# Designing an antibody against the Coccidioides immitis heat-stable 19 kDa antigen

Target sequence: TPLASTTDLSYDTHYDDPSLALSGVTCSDGDNGMITKGYNTAGEIPNYPHVGGAFTVETWNSPNCGKCYKVTYNAKTIFLTAIDHSNSGFNIAKKSMDVLTNGRAEELGRIKVTYEEVASSLCGLK

Starting antibody Fv, numbered sequentially along each chain: VH: EVQLVQSGAEVKKPGESLKISCKGSGYTFDEDVFGWVRQMPGKGLEWMGLINLDESDTEYSPSFQGQVTISADKSITTAYLQWSSLKASDTAMYYCARFDVGKTPAFGSWGQGTLVTVSS VL: DIVMTQTPLSSPVTLGQPASISCRSSQSLALGPNLFLLSWLQQRPGQPPRLLIYEASKRASGVPDRFSGSGAGTDFTLKISRVEAEDVGVYYCMQTLEWPFTFGGGTKVEIK

Backbone model:
């Protein structure tokens, strides 16, 4: 079996606010931004709370803005929408990491996950 | 091809300790998640718990928390299931399974089983 | 815990005829749109479990196309279109959506 792609994953509770204005995240406006795609707050993203920063979003208007990632830890899986930059791995809502970790996001803090980019429709985007 | 090879059948007496093993091969190590499943004689399958070899992280089904210890040796790609004091009610077939992270995200690989018999 | 209920408990079937096995979960197994974390396992007499179907409807590698899975939400079905002698065994559904993972009670398929 080939090696799966792996990276770190941690949480940031500011993504847990459904009213988080997307004008304040890296994937704000521009051709590839979330506002341009029709979303103004984190809660409007279809698979909220599975949102956060991704290492693949290097800067404003990245072509990787809005991409959907299948993220797996301990045989648990989420679909994650990239809306922001992260310096290392994924940095996501605490509610989302709690799904992956059976409520242990705070205890674990940072975990190693496997991931794969998947069709945006799996995150509910068009 | 992924293979899971379990240790051989065991015949034990109540009160004895036991550690059985499940060794994986046929793949490059990455995030390895091994699960343990009990099947009592004539009964269905019961999920016992799992171990993430890479993170040394375990999860136990509530029914088995405190009843068994799941552990691993990452260097030889081996998961273990251990009892400190066996009971007659531990008589069962024990299977390990590996989560296929890639194209088949499910427990797609299963060991041959280890029969544990506990009797006086 | 998500409770998985299988019916029937036993399914005697004439060779070459179809068999249908139902699995019902106590809560939705949806991970996302059209993705349900429900697997079907086959256990032939004296053998370990074998994965047949994952994500409710996807056949695992090497599984004959006479096996198909369907369903959504809380109701799932495994069908064998033409039962062969080698299909004798016990079939289990398994959910991997929520911890702890749980199995249905099993359905025995046998030739009458």
């Amino acid at each position: 079996t080939p090696l799966a792609s792996t990276t770190d994953l941690s949480y940031d509770t500011h993504y847990d606010d459904p009213s988080l204005a997307l004008s304040g995240v890296t994937c704000s406006d521009g051709d590839n931004g979330m506002i341009t795609k029709g979303y103004n707050t984190a809660g409007e993203i279809p698979n909220y709370p599975h949102v956060g920063g991704a290492f693949t979003v290097e800067t404003w208007n990245s072509p990787n803005c809005g991409k959907c990632y299948k993220v797996t830890y301990n045989a648990k899986t989420i679909f994650l929408t990239a809306i922001d930059h992260s310096n290392s791995g994924f940095n996501i809502a605490k509610k989302s990491m709690d799904v992956l970790t059976n409520g242990r996001a705070e205890e674990l803090g940072r975990i190693k996950v496997t991931y794969e980019e998947v069709a945006s429709s799996l995150c509910g985007l068009k | 091809e992924v293979q899971l090879v379990q240790s051989g059948a065991e015949v034990k007496k109540p009160g004895e300790s036991l550690k059985i093993s499940c060794k994986g091969s046929g793949y490059t190590f990455d995030e390895d998640v091994f699960g343990w499943v009990r099947q009592m004689p004539g009964k269905g399958l019961e999920w016992m718990g799992l171990i993430n070899l890479d993170e040394s992280d375990t999860e136990y089904s509530p029914s088995f928390q405190g009843q068994v210890t799941i552990s691993a040796d990452k260097s030889i790609t081996t998961a273990y299931l251990q009892w400190s004091s066996l009971k007659a009610s531990d008589t069962a077939m024990y299977y390990c399974a590996r989560f296929d992270v890639g194209k088949t995200p499910a427990f797609g690989s299963w060991g041959q089983g280890t029969l544990v018999t506990v009797s006086s | 815990d998500i409770v998985m209920t299988q019916t029937p408990l036993s399914s005697p079937v004439t060779l070459g005829q179809p068999a249908s096995i139902s699995c019902r979960s106590s809560q939705s197994l949806a991970l996302g749109p059209n993705l349900f974390l429900l697997s079907w396992l086959q256990q032939r007499p004296g053998q370990p479990p074998r994965l047949l179907i994952y994500e409710a409807s996807k056949r695992a590698s090497g599984v004959p196309d006479r096996f198909s899975g369907s369903g959504a939400g809380t109701d799932f079905t495994l069908k064998i279109s033409r039962v062969e002698a080698e299909d004798v065994g016990v079939y289990y559904c398994m959910q991997t959506l929520e911890w702890p993972f749980t199995f249905g009670g099993g359905t025995k398929v046998e030739i009458k």

All structures here are computer models, and the effects on binding are predicted from them rather than measured.

## The first and third loops of each chain

What does heavy-chain T28D/F107W do together with light-chain W99Y? Predicted binding is essentially unchanged, and the starting design remains the current lead. Heavy-chain Asp28 and Trp107 keep their predecessors' contacts with target Leu3 and Ala75, respectively. Light-chain Tyr99 still meets target Asn102, and adds contact with Lys76 and a hydrogen bond to the Asn74 backbone, without net benefit to the mutant.

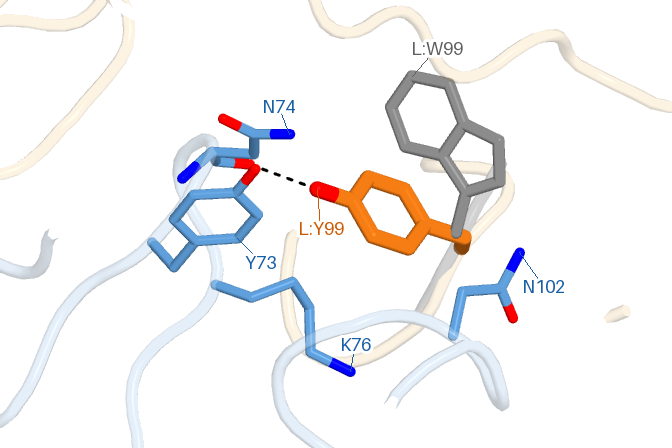
Light-chain W99Y is shown with the old side chain gray, the new one orange, and target Asn74, Lys76 and Asn102 blue. In every panel, a dashed line is a polar contact in that particular model; the text goes by what most predictions agree on, which may be fewer bonds.

How does heavy-chain T28D/E31D fare with light-chain A30G? Predicted binding is weaker. Heavy-chain Asp28 only grazes target Leu3, and heavy-chain Asp31, shorter than glutamate, loosens its contact with target Thr114. Light-chain position 30 has no stable partner either way. Looser packing may explain the loss.

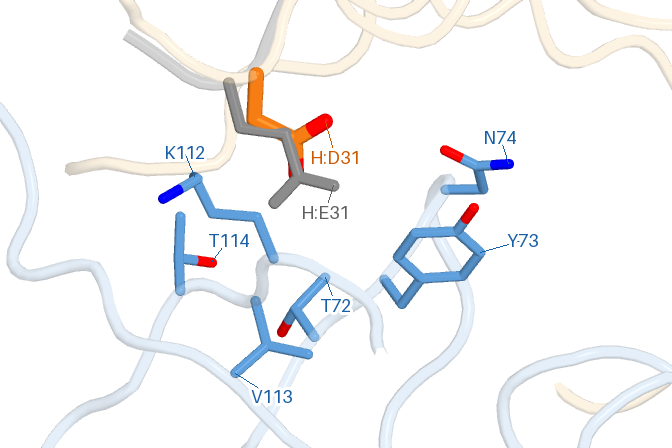
Heavy-chain E31D is shown with target Thr72, Asn74 and Thr114.

What happens with heavy-chain F99Y alone? Predicted binding is improved, and this mutant becomes the current lead. Phenylalanine lies against target Thr72 and Ala75, whereas tyrosine keeps only Ala75. Elsewhere, heavy-chain Lys103 reaches target Thr1. The added hydroxyl shows no hydrogen bond to the target, so the contacts do not readily explain the gain.

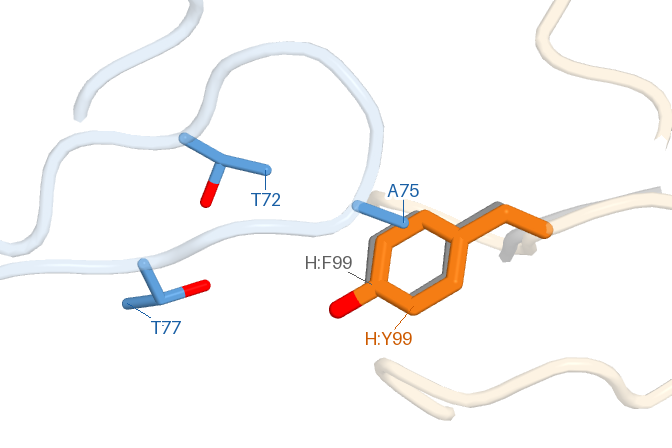
Heavy-chain F99Y is shown with target Thr72, Ala75 and Thr77.

## Around target Tyr73, Asn74 and Phe79

What follows from heavy-chain E55D, in CDR-H2? It is expected to enhance affinity and joins F99Y in the current lead. Glutamate only brushes target Tyr73, Ile111 and Lys112, while aspartate hydrogen-bonds to Tyr73. The shorter side chain probably positions the same charged group better.

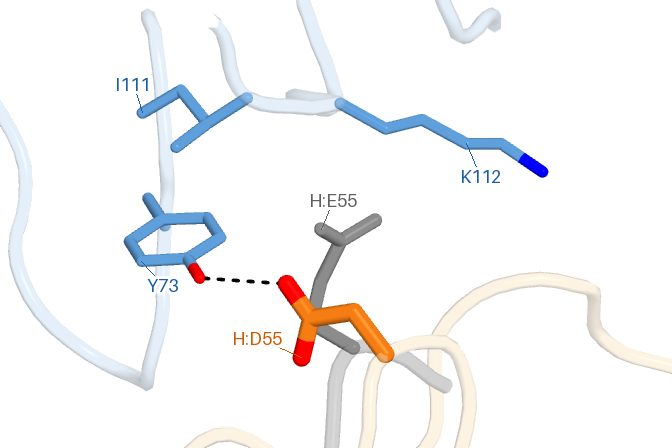
Heavy-chain E55D is shown with target Tyr73, Ile111 and Lys112.

How does heavy-chain V33Q compare? Predicted binding is much weaker. Glutamine rests against target Asn74 as valine does, but heavy-chain Leu50 loses its packing against that residue, as does heavy-chain Glu59 against target Arg104. The longer side chain may unsettle a snug site.

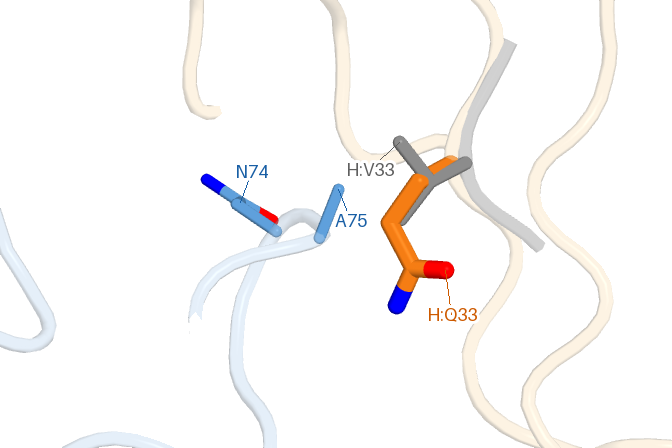
Heavy-chain V33Q is shown with target Asn74 and Ala75.

What about light-chain G32D, in CDR-L1? Predicted binding stays about level, and the replacement is not kept. Glycine scarcely reaches target Phe79, while aspartate contacts both Phe79 and Leu122. However, light-chain Pro33 loses target Leu122, so the changes may cancel.

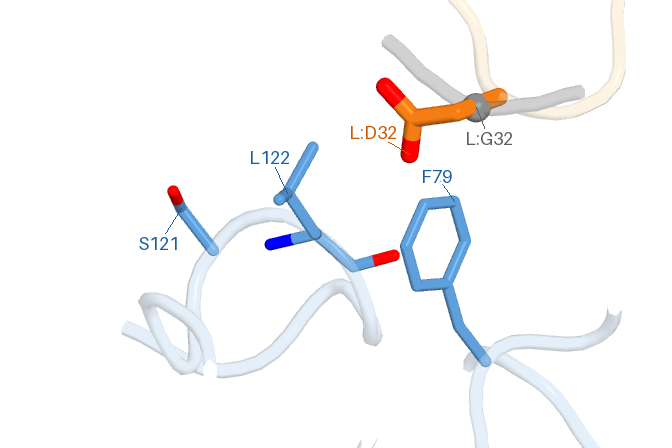
Light-chain G32D is shown with target Phe79 and Leu122.

What is the effect of heavy-chain D57H? It is predicted to impair binding severely. Aspartate hydrogen-bonds to target Tyr73 and Asn74 and forms a salt bridge with Arg104. Histidine, bulkier and without a negative charge, makes none of these bonds, which suggests that this network is an anchor.

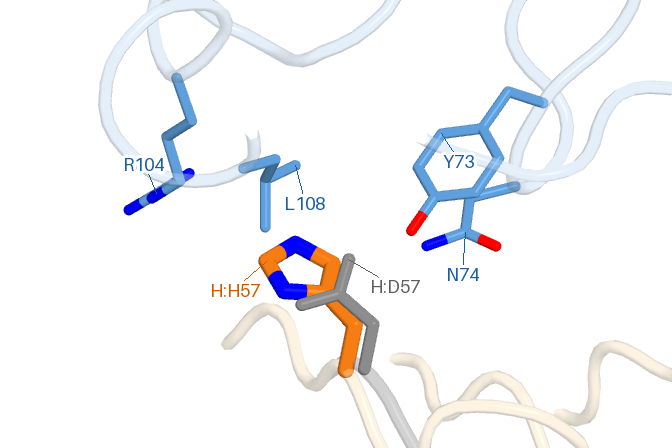
Heavy-chain D57H is shown with target Tyr73, Asn74 and Arg104.

What comes of heavy-chain F29L/D54W with light-chain L97E? Predicted binding is reduced. Heavy-chain Trp54 leans on target Lys112 where aspartate forms a salt bridge. Heavy-chain position 29 still has no stable target contact, and light-chain position 97 still only skims target Lys76. The lost charge pair is a plausible cause, though it is not tested alone.

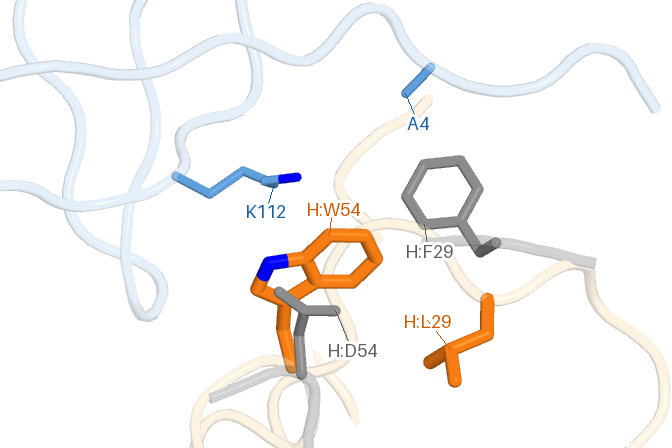
Heavy-chain F29L/D54W is shown with target Ala4 and Lys112.

How does light-chain L31E fare? Predicted binding is sharply reduced. Leucine lies against target Thr77 and Phe79, but with glutamate the antibody cannot be placed reliably on the target. A charged group probably suits this largely nonpolar contact poorly, because burying it means shedding bound water.

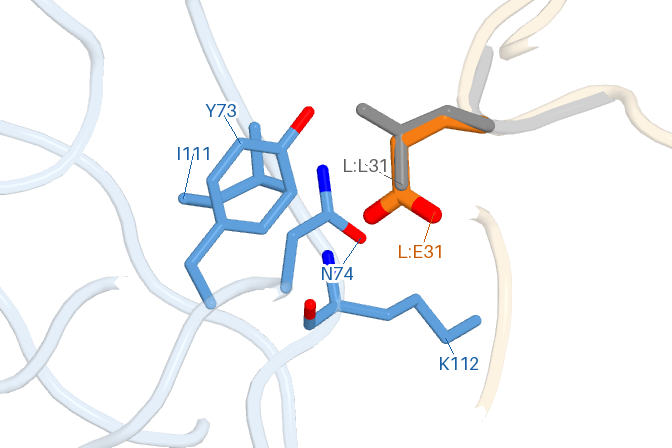
Light-chain L31E is shown with target Tyr73, Asn74 and Lys112, the old binder overlaid on the new pose.

And heavy-chain D30L/E59H with light-chain L31D? Predicted binding is far weaker, and the modelled arrangement is uncertain. The mutant removes the leucine beside target Phe79, along with heavy-chain Glu59, which bonds to target Asn102 and Arg104. Heavy-chain Asp30 has only marginal contacts to lose. An acid at light-chain position 31 is again suspect, but its share is unknown.

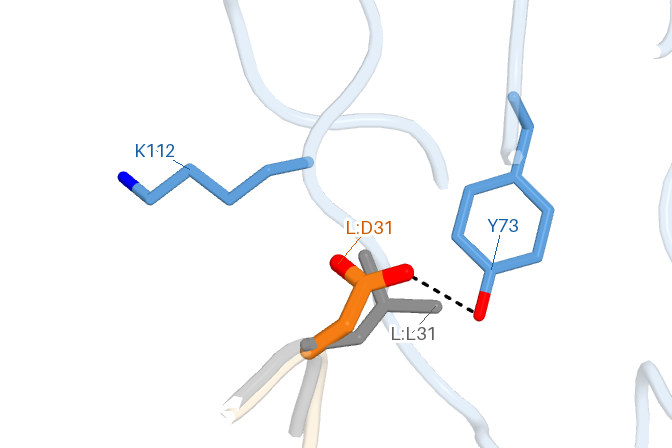
Light-chain L31D is shown with target Tyr73 and Lys112, the old binder overlaid on the new pose.

## The target's Asn74–Ala75 turn and its flanks

What does heavy-chain D32L/F107Y do with light-chain W99Y? The combination is expected to reduce affinity greatly. Heavy-chain Tyr107 loses phenylalanine's contact with target Ala75, while heavy-chain position 32 has no stable target partner before or after. Light-chain Tyr99 makes the same contacts as in the neutral first mutant, which points tentatively to the heavy-chain replacements.

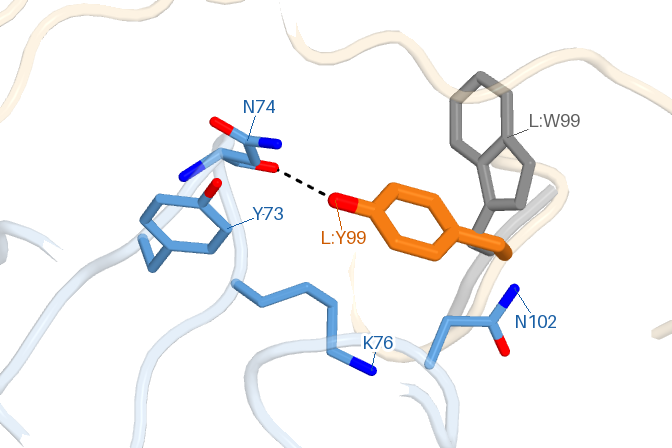
Light-chain W99Y is shown with target Asn74, Lys76 and Asn102.

What results from heavy-chain V33S/Y99W/V101Q? Predicted binding is much reduced. All three keep their old partners. Ser33 adds a hydrogen bond to target Asn74, Gln101 adds one to target Thr114, and Trp99 and Gln101 both reach target Thr72. Yet heavy-chain Asn52 and Asp57 lose their hydrogen bonds to target Asn74, and heavy-chain Glu59 loses its bond to target Asn102. The new contacts apparently cannot replace that network.

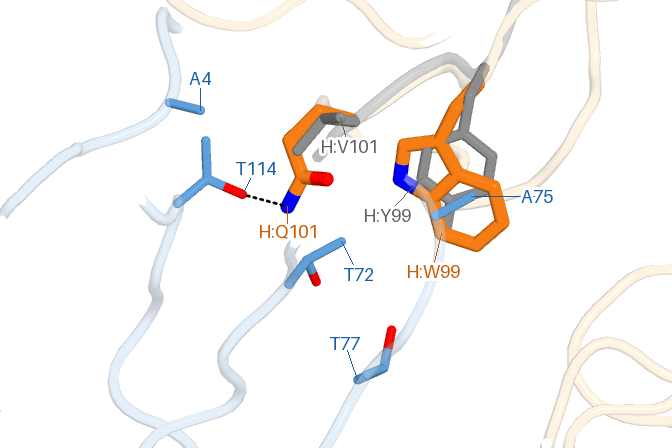
Heavy-chain Y99W/V101Q is shown with target Thr72, Ala75 and Thr114.

How does heavy-chain V33H compare? It is predicted to impair binding greatly. Histidine retains valine's contact with target Asn74 and hydrogen-bonds to the Ala75 backbone, but heavy-chain Glu59 stops packing against target Arg104. As with glutamine, a larger polar residue here seems to disturb the surrounding fit.

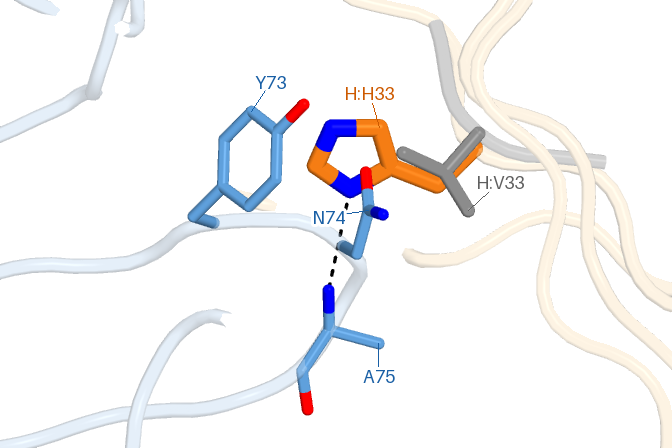
Heavy-chain V33H is shown with target Tyr73, Asn74 and Ala75.

What happens with heavy-chain N52L/D54Q/D55F? Predicted binding is far weaker, and no dependable arrangement emerges. In the current lead, these positions supply a hydrogen bond to target Asn74, a salt bridge to Lys112 and a hydrogen bond to Tyr73, respectively. Two nonpolar side chains and a neutral amide are unlikely to reproduce that set.

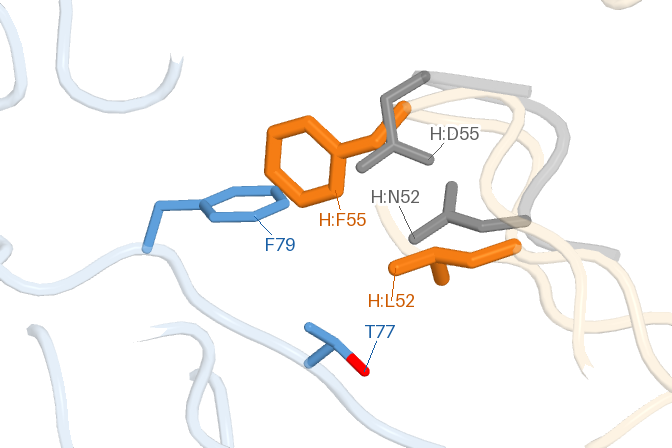
Heavy-chain N52L/D55F is shown with target Thr77 and Phe79, the old binder overlaid on the new pose.

## The rim and target Asn102 and Arg104

What comes of heavy-chain D30T/K103R with light-chain G32A? Predicted binding is slightly stronger, and all three replacements enter the current lead. Light-chain Ala32 sets a methyl group against target Phe79, which glycine hardly reaches. Heavy-chain Thr30 gives up faint contacts with target Thr6 and Lys112, and heavy-chain Arg103 loses target Thr1. The added nonpolar contact may help, but no mutant isolates it.

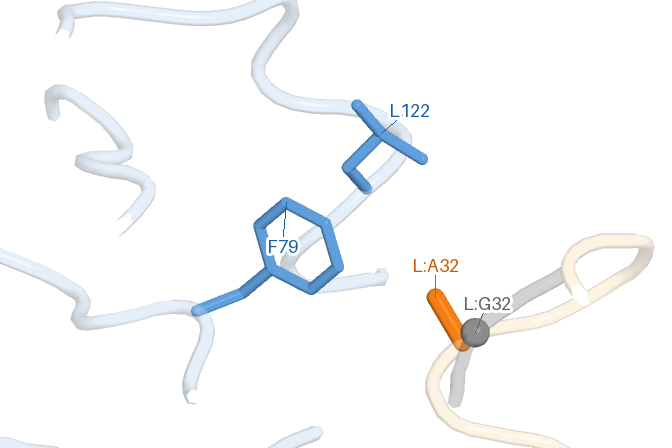
Light-chain G32A is shown with target Phe79 and Leu122.

What does heavy-chain E59D do? Predicted binding is about the same, so glutamate stays. Aspartate packs less against target Arg104 but preserves the salt bridge to it and the hydrogen bond to target Asn102. Charge seems to matter more than length here.

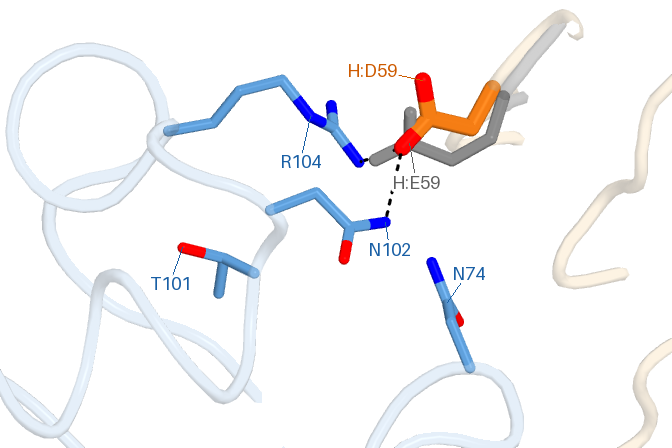
Heavy-chain E59D is shown with target Asn102 and Arg104.

How does heavy-chain E59S/Y99M fare with light-chain F101S? Predicted binding is greatly reduced, with no trustworthy placement on the target. The mutant removes the acid facing target Arg104 and two aromatic rings around target Ala75. Any of these losses could contribute.

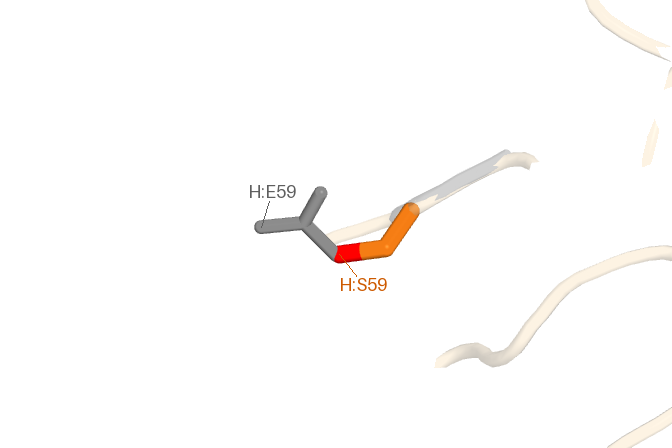
Heavy-chain E59S is shown with the old binder overlaid on the new pose and no target residue near enough to draw.

What about heavy-chain E31R/P105L with light-chain W99Y? Predicted binding is effectively unchanged, and the current lead stands. Heavy-chain Leu105 meets target Lys70 more fully than proline does, and light-chain Tyr99 adds packing against target Ala75 and Lys76 and a bond to the Ala75 backbone. Perhaps offsetting this, heavy-chain Arg31 only grazes target Thr114, and heavy-chain Asp55 loses its bond to target Tyr73.

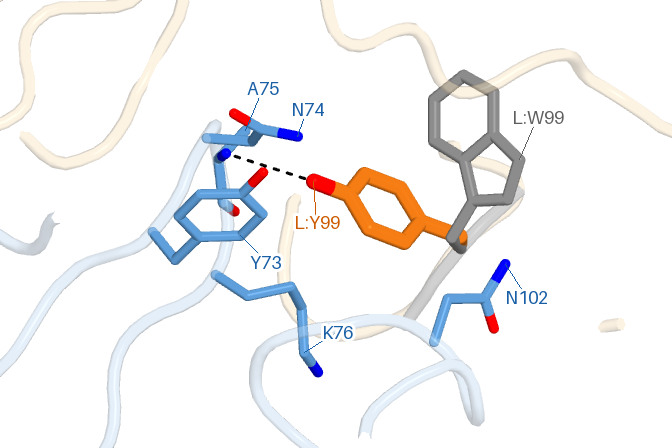
Light-chain W99Y is shown with target Ala75, Lys76 and Asn102.

What follows from heavy-chain E59S/F107V with light-chain T96W? The mutant is expected to reduce affinity sharply, and its modelled contacts are too uncertain to interpret. It removes a salt-bridge partner of target Arg104 and a ring against Ala75, and adds bulk where threonine only brushes target Ala75 and Lys76. These effects cannot be separated.

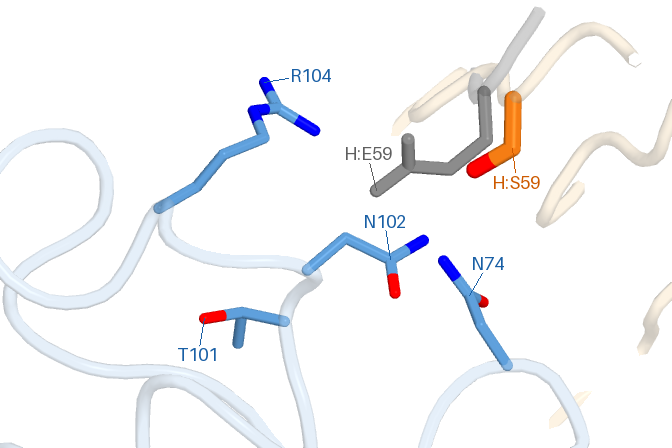
Heavy-chain E59S is shown with target Asn74, Asn102 and Arg104.

## The whole interface

The best design carries heavy-chain D30T/E55D/F99Y/K103R and light-chain G32A. Its predicted binding is far stronger than that of the starting design, and its interface is modelled with confidence.

Final sequence: VH: EVQLVQSGAEVKKPGESLKISCKGSGYTFTEDVFGWVRQMPGKGLEWMGLINLDDSDTEYSPSFQGQVTISADKSITTAYLQWSSLKASDTAMYYCARYDVGRTPAFGSWGQGTLVTVSS VL: DIVMTQTPLSSPVTLGQPASISCRSSQSLALAPNLFLLSWLQQRPGQPPRLLIYEASKRASGVPDRFSGSGAGTDFTLKISRVEAEDVGVYYCMQTLEWPFTFGGGTKVEIK

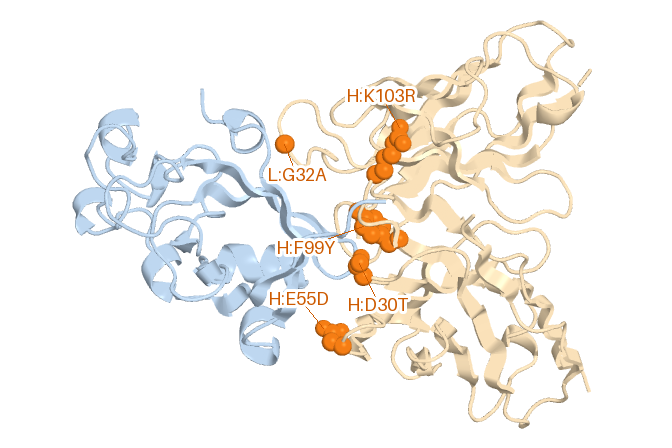
The final complex is shown with the target pale blue, the binder pale orange and the side chains that differ from the start as orange spheres.

The predictions favor a polar, acidic CDR-H2 facing target Tyr73, Asn74, Asn102 and Arg104: heavy-chain Asn52, Asp55, Asp57 and either acid at position 59. Beside target Asn74, they prefer compact valine at heavy-chain position 33.

Around target Ala75, they favor the aromatic rings of heavy-chain Tyr99 and Phe107 and light-chain Phe101, although only the first is tested alone. Target Phe79 appears best served by nonpolar partners, namely light-chain Leu31, the untested Leu35 and perhaps Ala32.

The predictions argue against an acid at light-chain position 31, larger polar residues at heavy-chain position 33, and removing the CDR-H2 acids. Extra contacts tend to bring no predicted gain when they come at the cost of the network around target Asn74 and Arg104.